Engineer: How does a small protein hold a helical surface where a broad, greasy tryptophan sits among acidic and polar residues? The ring wants nonpolar cover, while the charged groups around it need partners to make up for the water they lose. The target is UPF0147 protein ENF95_01535, perhaps only one domain of it, and the binder is a 94-residue minibinder.
Target sequence: MDIETIIQALSQIKDDRTVPKNIRASCEECIKDLQNENEELSVRINACISTLDEVSNDPNIPSYTRTQIWNIVSMLEALQHSS
Starting binder sequence: SPPPAPLSPAGKELQQEVFSALRRGDAAALERLAERNAGSPEFPTVMIQAGRKVIDLGRDALRRPEEIIEALIRIFRRNGPQFEEVARELEALQ

The predicted pose of the binder on its target:
Amino acid sequence: MDIETIIQALSQIKDDRTVPKNIRASCEECIKDLQNENEELSVRINACISTLDEVSNDPNIPSYTRTQIWNIVSMLEALQHSS
Amino acid sequence: SPPPAPLSPAGKELQQEVFSALRRGDAAALERLAERNAGSPEFPTVMIQAGRKVIDLGRDALRRPEEIIEALIRIFRRNGPQFEEVARELEALQ
């Protein structure tokens, strides 16, 4: 599993103007965390999963965004276990 | 209406394990988690969240959706009547 693919998927949400601002900001934070090479990969992945879990519980989240986040978390878990 | 109460650290750990099993399509892990955690105070909350997540996402978002849905229905029906509504909604996805 490729971290760049995960970043691209997060960027699709971050750049989607129909997605509420707080959800877009959380995706941007995840991208920054994943790009922070000063941290171990597992730490970066766990931080993103925690952030995305909180976002997925937001009552204003669009249904299609909830599905996108589900798939991103699945990719993050796959990346965590492939190392 | 009030916001949902946040899960305790133990409840969050259970939620993460259950949702990870859902994402992997691992029905056996779901059954083991339910067996080990049926006595936990947050077990009903977490398992209802799992069932609702499946209902909201639909079959196409799941790996091995038939096995996952059947496992959730079995878990719900053996753990008490508070789960009957979500079990019925899961059956409707068939």

Analyst: On the target's helices, Trp70 and Val73 offer nonpolar surface, Asp53, Glu54 and Glu77 carry negative charge, Arg66 is positive, and Ser56 and Asn57 are polar. The structures and the binding outcomes alike are computed, the latter from how a structure prediction model scores the interface; nothing here is measured. The starting binder is the first parent sequence, and a mutant takes over that role only when it is predicted to do better.

Engineer: Begin in the binder's helix 1, with glycine in place of Phe19 and leucine in place of Arg23. What does this mutant do?

Analyst: It is far less likely to bind, by the model, so the parent sequence stays. In the parent, Arg23 forms salt bridges with the target's Asp53 and Glu77 and lies against Trp70, Val73 and Ser74, while Phe19 only grazes Trp70. The mutant has no trustworthy docked position, so its contacts can't be read. Leucine's lack of charge is a likely reason, but the glycine may contribute.

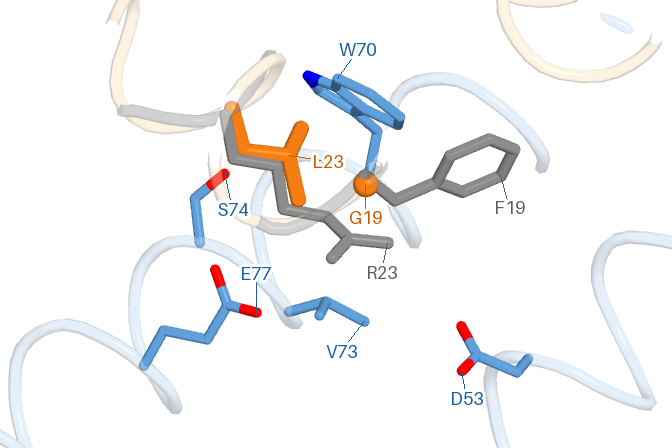
Close-up of glycine in place of Phe19 and leucine in place of Arg23, laid onto the parent's pose, with the old side chains gray, the new ones orange and target residues including Asp53, Trp70 and Glu77 blue. Here and below, any dashes link polar atoms that lie close in one sampled model; the text follows the consensus of the predictions, so the two can differ.

Engineer: Now methionine in place of Phe19, together with tyrosine in place of Leu62, which sits in a loop.

Analyst: By the model, this pair is also far less likely to bind, and the parent sequence is kept. Both original side chains touch the target's Trp70 only lightly, and the mutant's placement is too uncertain to show what the new ones do. The contacts don't explain so large a drop, nor which replacement causes it.

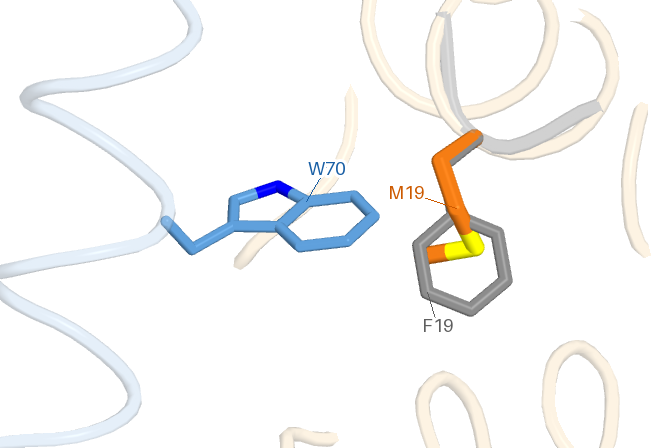
Close-up of methionine in place of Phe19, laid onto the parent's pose, with the target's Trp70.

Engineer: What about proline in place of Arg23 and glutamine in place of Leu57, in helix 3?

Analyst: Far less likely to bind, by the model; the parent sequence remains. Arg23 gives up its place beside Asp53 and Glu77, and Leu57, which covers Trp70, becomes polar. No reliable pose emerges. Proline has no charge and tends to disrupt helices, so it probably hurts, but the glutamine's share is unknown.

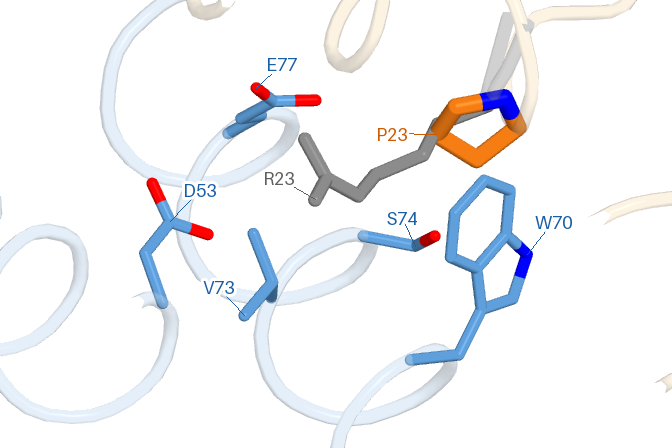
Close-up of proline in place of Arg23, laid onto the parent's pose, with the target's Asp53, Trp70 and Glu77 among the residues drawn.

Engineer: Histidine in place of Arg23 might keep some polarity. It comes with phenylalanine in place of Leu62.

Analyst: The model again makes the mutant far less likely to bind, and the parent sequence holds. Histidine is shorter than arginine and often uncharged, so it may be a poor partner for the target's two acids. With no dependable pose and a second replacement present, that stays tentative.

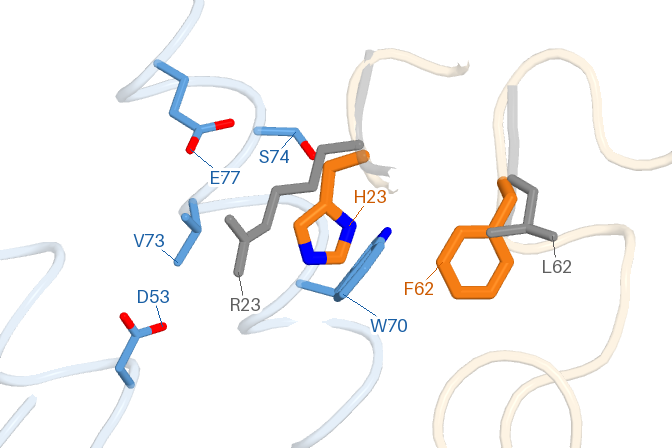
Close-up of histidine in place of Arg23 and phenylalanine in place of Leu62, laid onto the parent's pose, with target residues including Asp53, Trp70 and Glu77.

Engineer: Next, arginine in place of Gln16 in helix 1 and glutamine in place of Lys53 in helix 3.

Analyst: This mutant is more likely to bind, by the model, and becomes the parent sequence with both replacements. Gln16 only brushes Asp53, whereas Arg16 hydrogen-bonds to the target's Asn46 and Gln80 and rests on Ile49. Lys53 lies on Trp70; Gln53 keeps that contact and adds hydrogen bonds to Ser56 and Arg66. Losing a positive charge near Arg66 may help, though the two replacements are not separated.

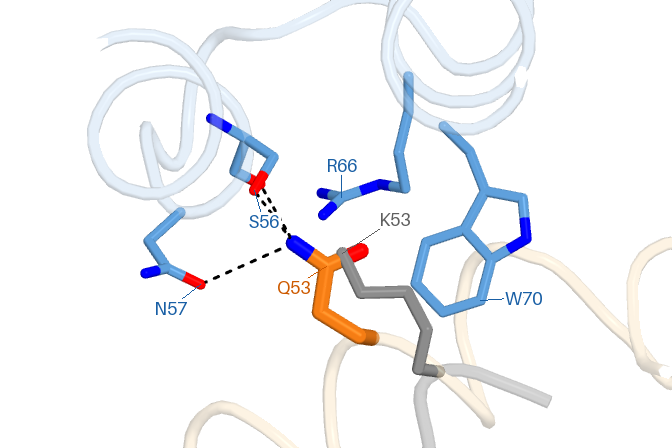
Close-up of glutamine in place of Lys53, with the target's Ser56, Asn57, Arg66 and Trp70.

Engineer: On that new parent, try tyrosine in place of Pro3, in a loop near the start of the chain.

Analyst: It is about as likely to bind, by the model, so the parent sequence does not change. Pro3 has no steady contact with the target, while Tyr3 rests against the target's Pro59. That one extra contact seems to add little.

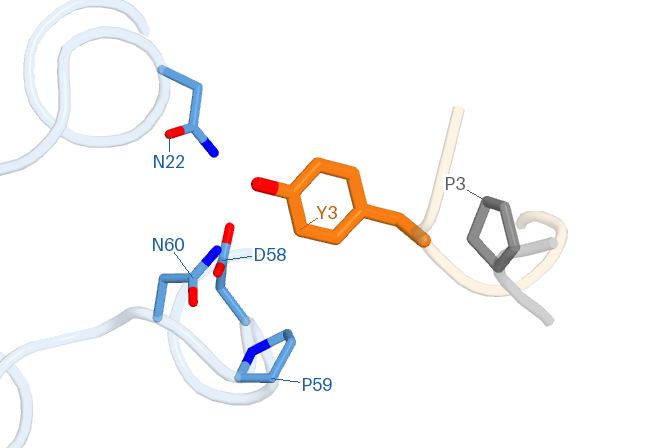
Close-up of tyrosine in place of Pro3, with the target's Asn22, Asp58, Pro59 and Asn60.

Engineer: Back to position 23, now alone: aspartate in place of Arg23.

Analyst: Far less likely to bind, by the model, and the parent sequence stays. Arg23 still bridges the target's Asp53 and Glu77 in this parent. Aspartate reverses the charge, so it would probably repel both acids. The mutant's own pose is not reliable enough to confirm that.

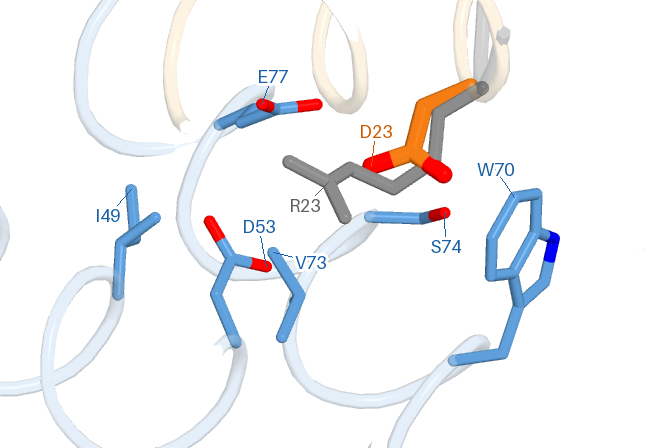
Close-up of aspartate in place of Arg23, laid onto the parent's pose, with target residues including Asp53, Trp70 and Glu77.

Engineer: Then tryptophan in place of Arg23, since the target offers an aromatic ring nearby?

Analyst: The mutant is far less likely to bind, by the model; the parent sequence is retained. Arg23 does lie along the target's Trp70 and Val73, but it also pairs with the acids. Tryptophan is large and aromatic yet uncharged, which suggests that nonpolar surface alone is no substitute here. Again no credible pose is available.

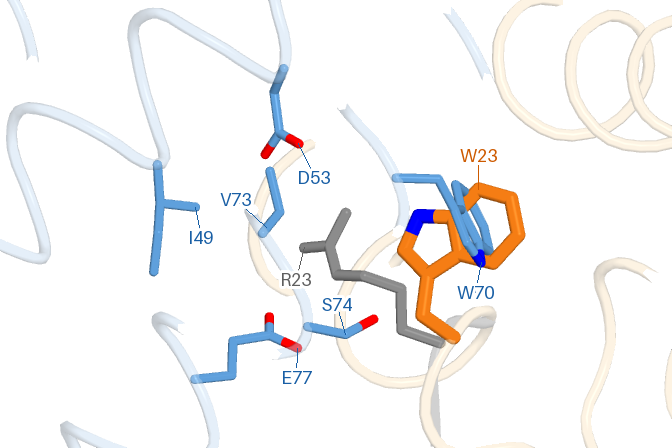
Close-up of tryptophan in place of Arg23, laid onto the parent's pose, with target residues including Asp53, Trp70 and Glu77.

Engineer: Consider two other helix 1 positions: asparagine in place of Arg16 and histidine in place of Ser20.

Analyst: By the model, that combination is far less likely to bind, so the parent sequence is unchanged. Arg16 reaches the target's Asn46, Ile49 and Gln80, and Ser20 hydrogen-bonds to Glu77. Asparagine is shorter and uncharged, and histidine is bulkier than serine; either could do the damage. The mutant's uncertain pose doesn't settle it.

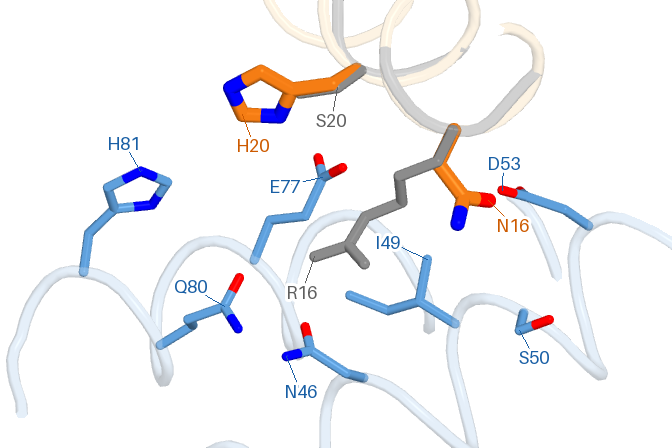
Close-up of asparagine in place of Arg16 and histidine in place of Ser20, laid onto the parent's pose, with target residues including Asn46, Ile49, Glu77 and Gln80.

Engineer: A gentler pair: valine in place of Leu22 in helix 1 and valine in place of Leu57 in helix 3.

Analyst: Less likely to bind, by the model, though the fall is smaller than the recent ones; the parent sequence stays. Both valines still touch the target's Trp70, but position 57 loses Arg66. Gln53 loses its hydrogen bond to Arg66, and the backbone of Ala61 loses one to Trp70. A new contact between Pro4 and the target's Pro59 doesn't make up for this. Valine's smaller side chain probably covers less, but the pair can't be split.

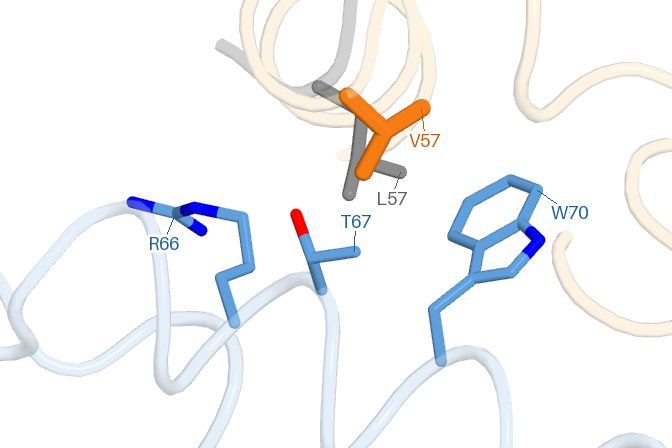
Close-up of valine in place of Leu57, with the target's Arg66, Thr67 and Trp70.

Engineer: Leucine in place of Arg23 has appeared only beside a glycine. What does it do alone?

Analyst: Alone, it is still far less likely to bind, by the model, and the parent sequence remains. So this replacement is enough by itself for a large predicted loss. Leucine can offer nonpolar contact to Trp70 and Val73 but no charge to Asp53 and Glu77, the likely reason. Its actual placement stays unresolved.

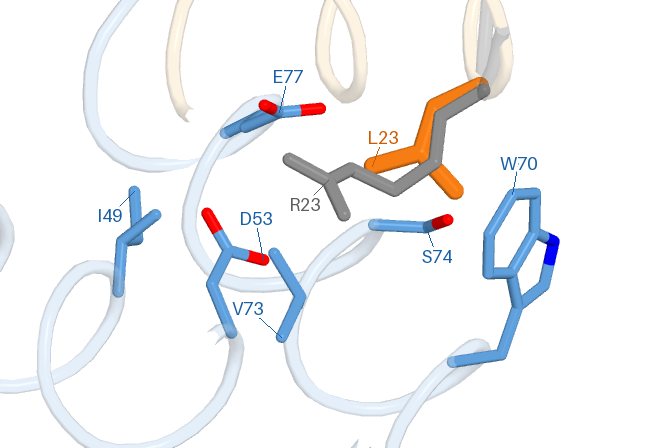
Close-up of leucine in place of Arg23, laid onto the parent's pose, with target residues including Asp53, Trp70 and Glu77.

Engineer: Lysine would keep the charge. Take lysine in place of Arg23, with tyrosine in place of Arg16.

Analyst: This mutant too is far less likely to bind, by the model, and the parent sequence is kept. Lysine is positive but lacks arginine's broad, flat end, so charge alone may not be enough at position 23. The caveat is real: Tyr16 also removes the side chain that contacts Asn46, Ile49 and Gln80, and there is no firm pose to consult.

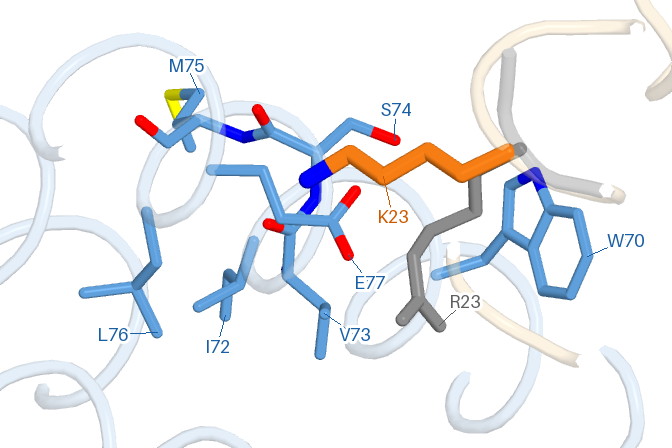
Close-up of lysine in place of Arg23, laid onto the parent's pose, with target residues including Trp70, Val73 and Glu77.

Engineer: Now tyrosine in place of Pro3 returns, joined by leucine in place of Phe19.

Analyst: The model finds this mutant more likely to bind, and it becomes the parent sequence with both replacements. Phe19 touches the target's Asp53 and Asn57; Leu19 keeps only Asp53. Asp56 gains a hydrogen bond to Ser63, but Arg16 loses one to Asn46 and Gln49 loses one to Asn57, so the contacts don't explain the gain. Since Tyr3 alone changes little on the same parent, Leu19 probably matters more, perhaps through its smaller size.

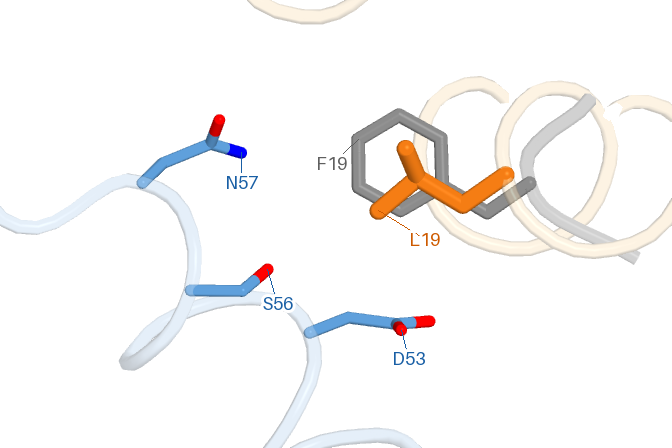
Close-up of leucine in place of Phe19, with the target's Asp53, Ser56 and Asn57.

Engineer: Stay in helix 1, with alanine in place of Lys12 and histidine in place of Gln15.

Analyst: Far less likely to bind, by the model; the parent sequence stands. Lys12 has a salt bridge with the target's Glu54, and Gln15 lies on Asp53. In the mutant the whole binder shifts, leaving Ala12 and His15 near Pro59, and Ser20 loses its hydrogen bond to Glu77. Alanine's missing charge may weaken the hold, but His15 could share the blame.

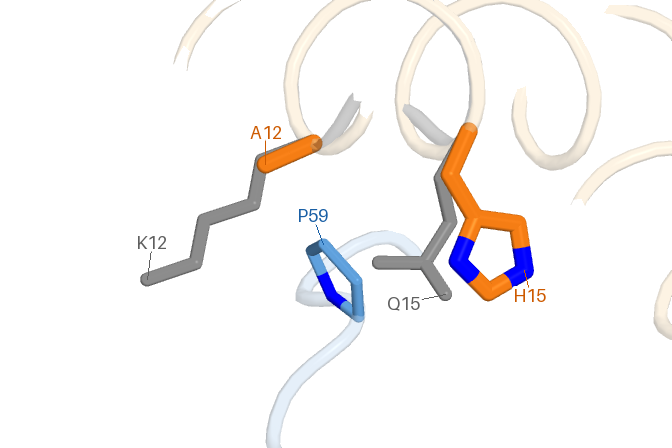
Close-up of alanine in place of Lys12 and histidine in place of Gln15, with the old binder laid onto the new pose and the target's Pro59 drawn.

Engineer: And glutamine in place of Arg16 with phenylalanine in place of Arg23?

Analyst: By the model, the pair is far less likely to bind, and the parent sequence persists. Arg16 now touches only Ile49, while Arg23 still bridges Asp53 and Glu77. Phenylalanine, like tryptophan before it, brings an aromatic ring but no charge for those acids. That is the likelier cause, though the pose is unreliable and Gln16 is not tested apart.

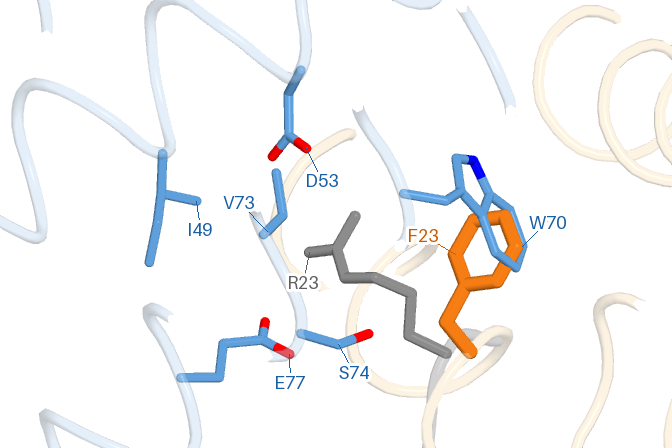
Close-up of phenylalanine in place of Arg23, laid onto the parent's pose, with target residues including Asp53, Trp70 and Glu77.

Engineer: One replacement in helix 3: arginine in place of Gln49.

Analyst: It is more likely to bind, by the model, so Arg49 joins the parent sequence. Both side chains lie against the target's Asn57. Elsewhere, Gln15 loses contact with Asp53 and Gln53 loses Ser56, so the listed contacts don't account for the improvement.

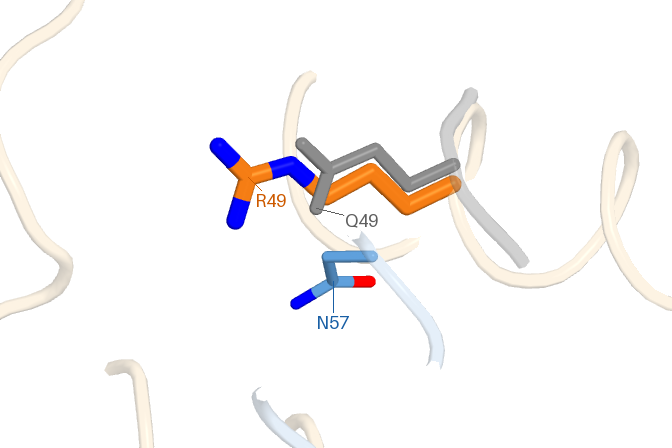
Close-up of arginine in place of Gln49, with the target's Asn57.

Engineer: Could arginine also suit position 53? The mutant has arginine in place of Gln53 and leucine in place of Lys12.

Analyst: Far less likely to bind, by the model, and the parent sequence stays, even though Arg53 gains contacts. It forms a salt bridge with Asp53, hydrogen-bonds to Asn57 and lies on Ser56, Arg66 and Trp70. But the binder shifts, and Asp56 loses its salt bridge with the target's Arg66. A second positive charge beside Arg66 may be unfavorable; Leu12, which discards a charge near Glu54, may also matter.

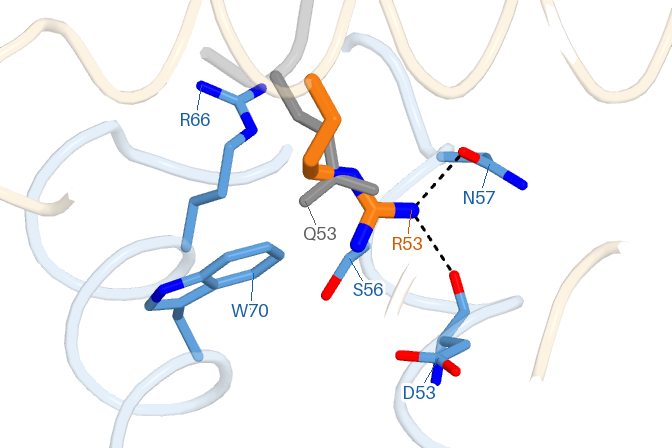
Close-up of arginine in place of Gln53, with the target's Asp53, Ser56, Asn57, Arg66 and Trp70.

Engineer: What of asparagine in place of Arg23 with phenylalanine in place of Gln53?

Analyst: This mutant is far less likely to bind, by the model, and the parent sequence is not replaced. Asparagine is polar but short and uncharged, so it probably can't stand in for Arg23 between Asp53 and Glu77. Gln53 makes only light contacts, and what Phe53 adds or costs can't be told without a sound pose.

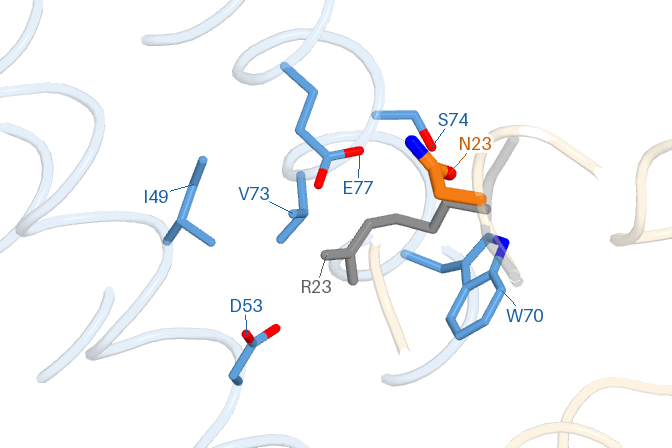
Close-up of asparagine in place of Arg23, laid onto the parent's pose, with target residues including Asp53, Trp70 and Glu77.

Engineer: Which sequence is best overall, and what does it carry?

Analyst: The best is the parent that gained Arg49. It holds Tyr3, Arg16, Leu19, Arg49 and Gln53, and is far more likely to bind than the starting binder, by the model.
Final binder sequence: SPYPAPLSPAGKELQREVLSALRRGDAAALERLAERNAGSPEFPTVMIRAGRQVIDLGRDALRRPEEIIEALIRIFRRNGPQFEEVARELEALQ

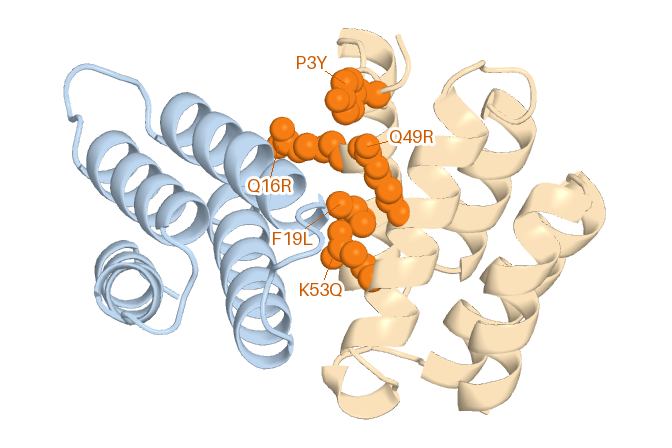
The whole final complex, with the target pale blue, the binder pale orange and the side chains that differ from the start shown as orange spheres.

Engineer: So what does this target want from a binder?

Analyst: Above all, the predictions favor arginine at position 23, where it joins charge pairing with Asp53 and Glu77 to contact with Trp70 and Val73. Leucine, tryptophan and aspartate each fail there alone; proline, histidine, lysine, phenylalanine and asparagine fail only in company, so their verdicts are less certain.

Around Trp70, they favor leucine at 22 and 57, and trimming both to valine costs predicted binding. Leucine also looks better than phenylalanine at 19, with little sign that Tyr3 matters. Ser20 offers a small polar partner for Glu77, and Asp56 a negative one for Arg66.

Arginine at 49 is favored for reasons the contacts don't show. Arginine at 16 and glutamine at 53 are favored as a pair. Lys12 seems worth keeping near Glu54, though both of its replacements come with others. What to avoid is clearest at position 23: a negative charge, or nonpolar bulk without a positive one. More contacts are no guarantee either, as Arg53 shows when the binder shifts.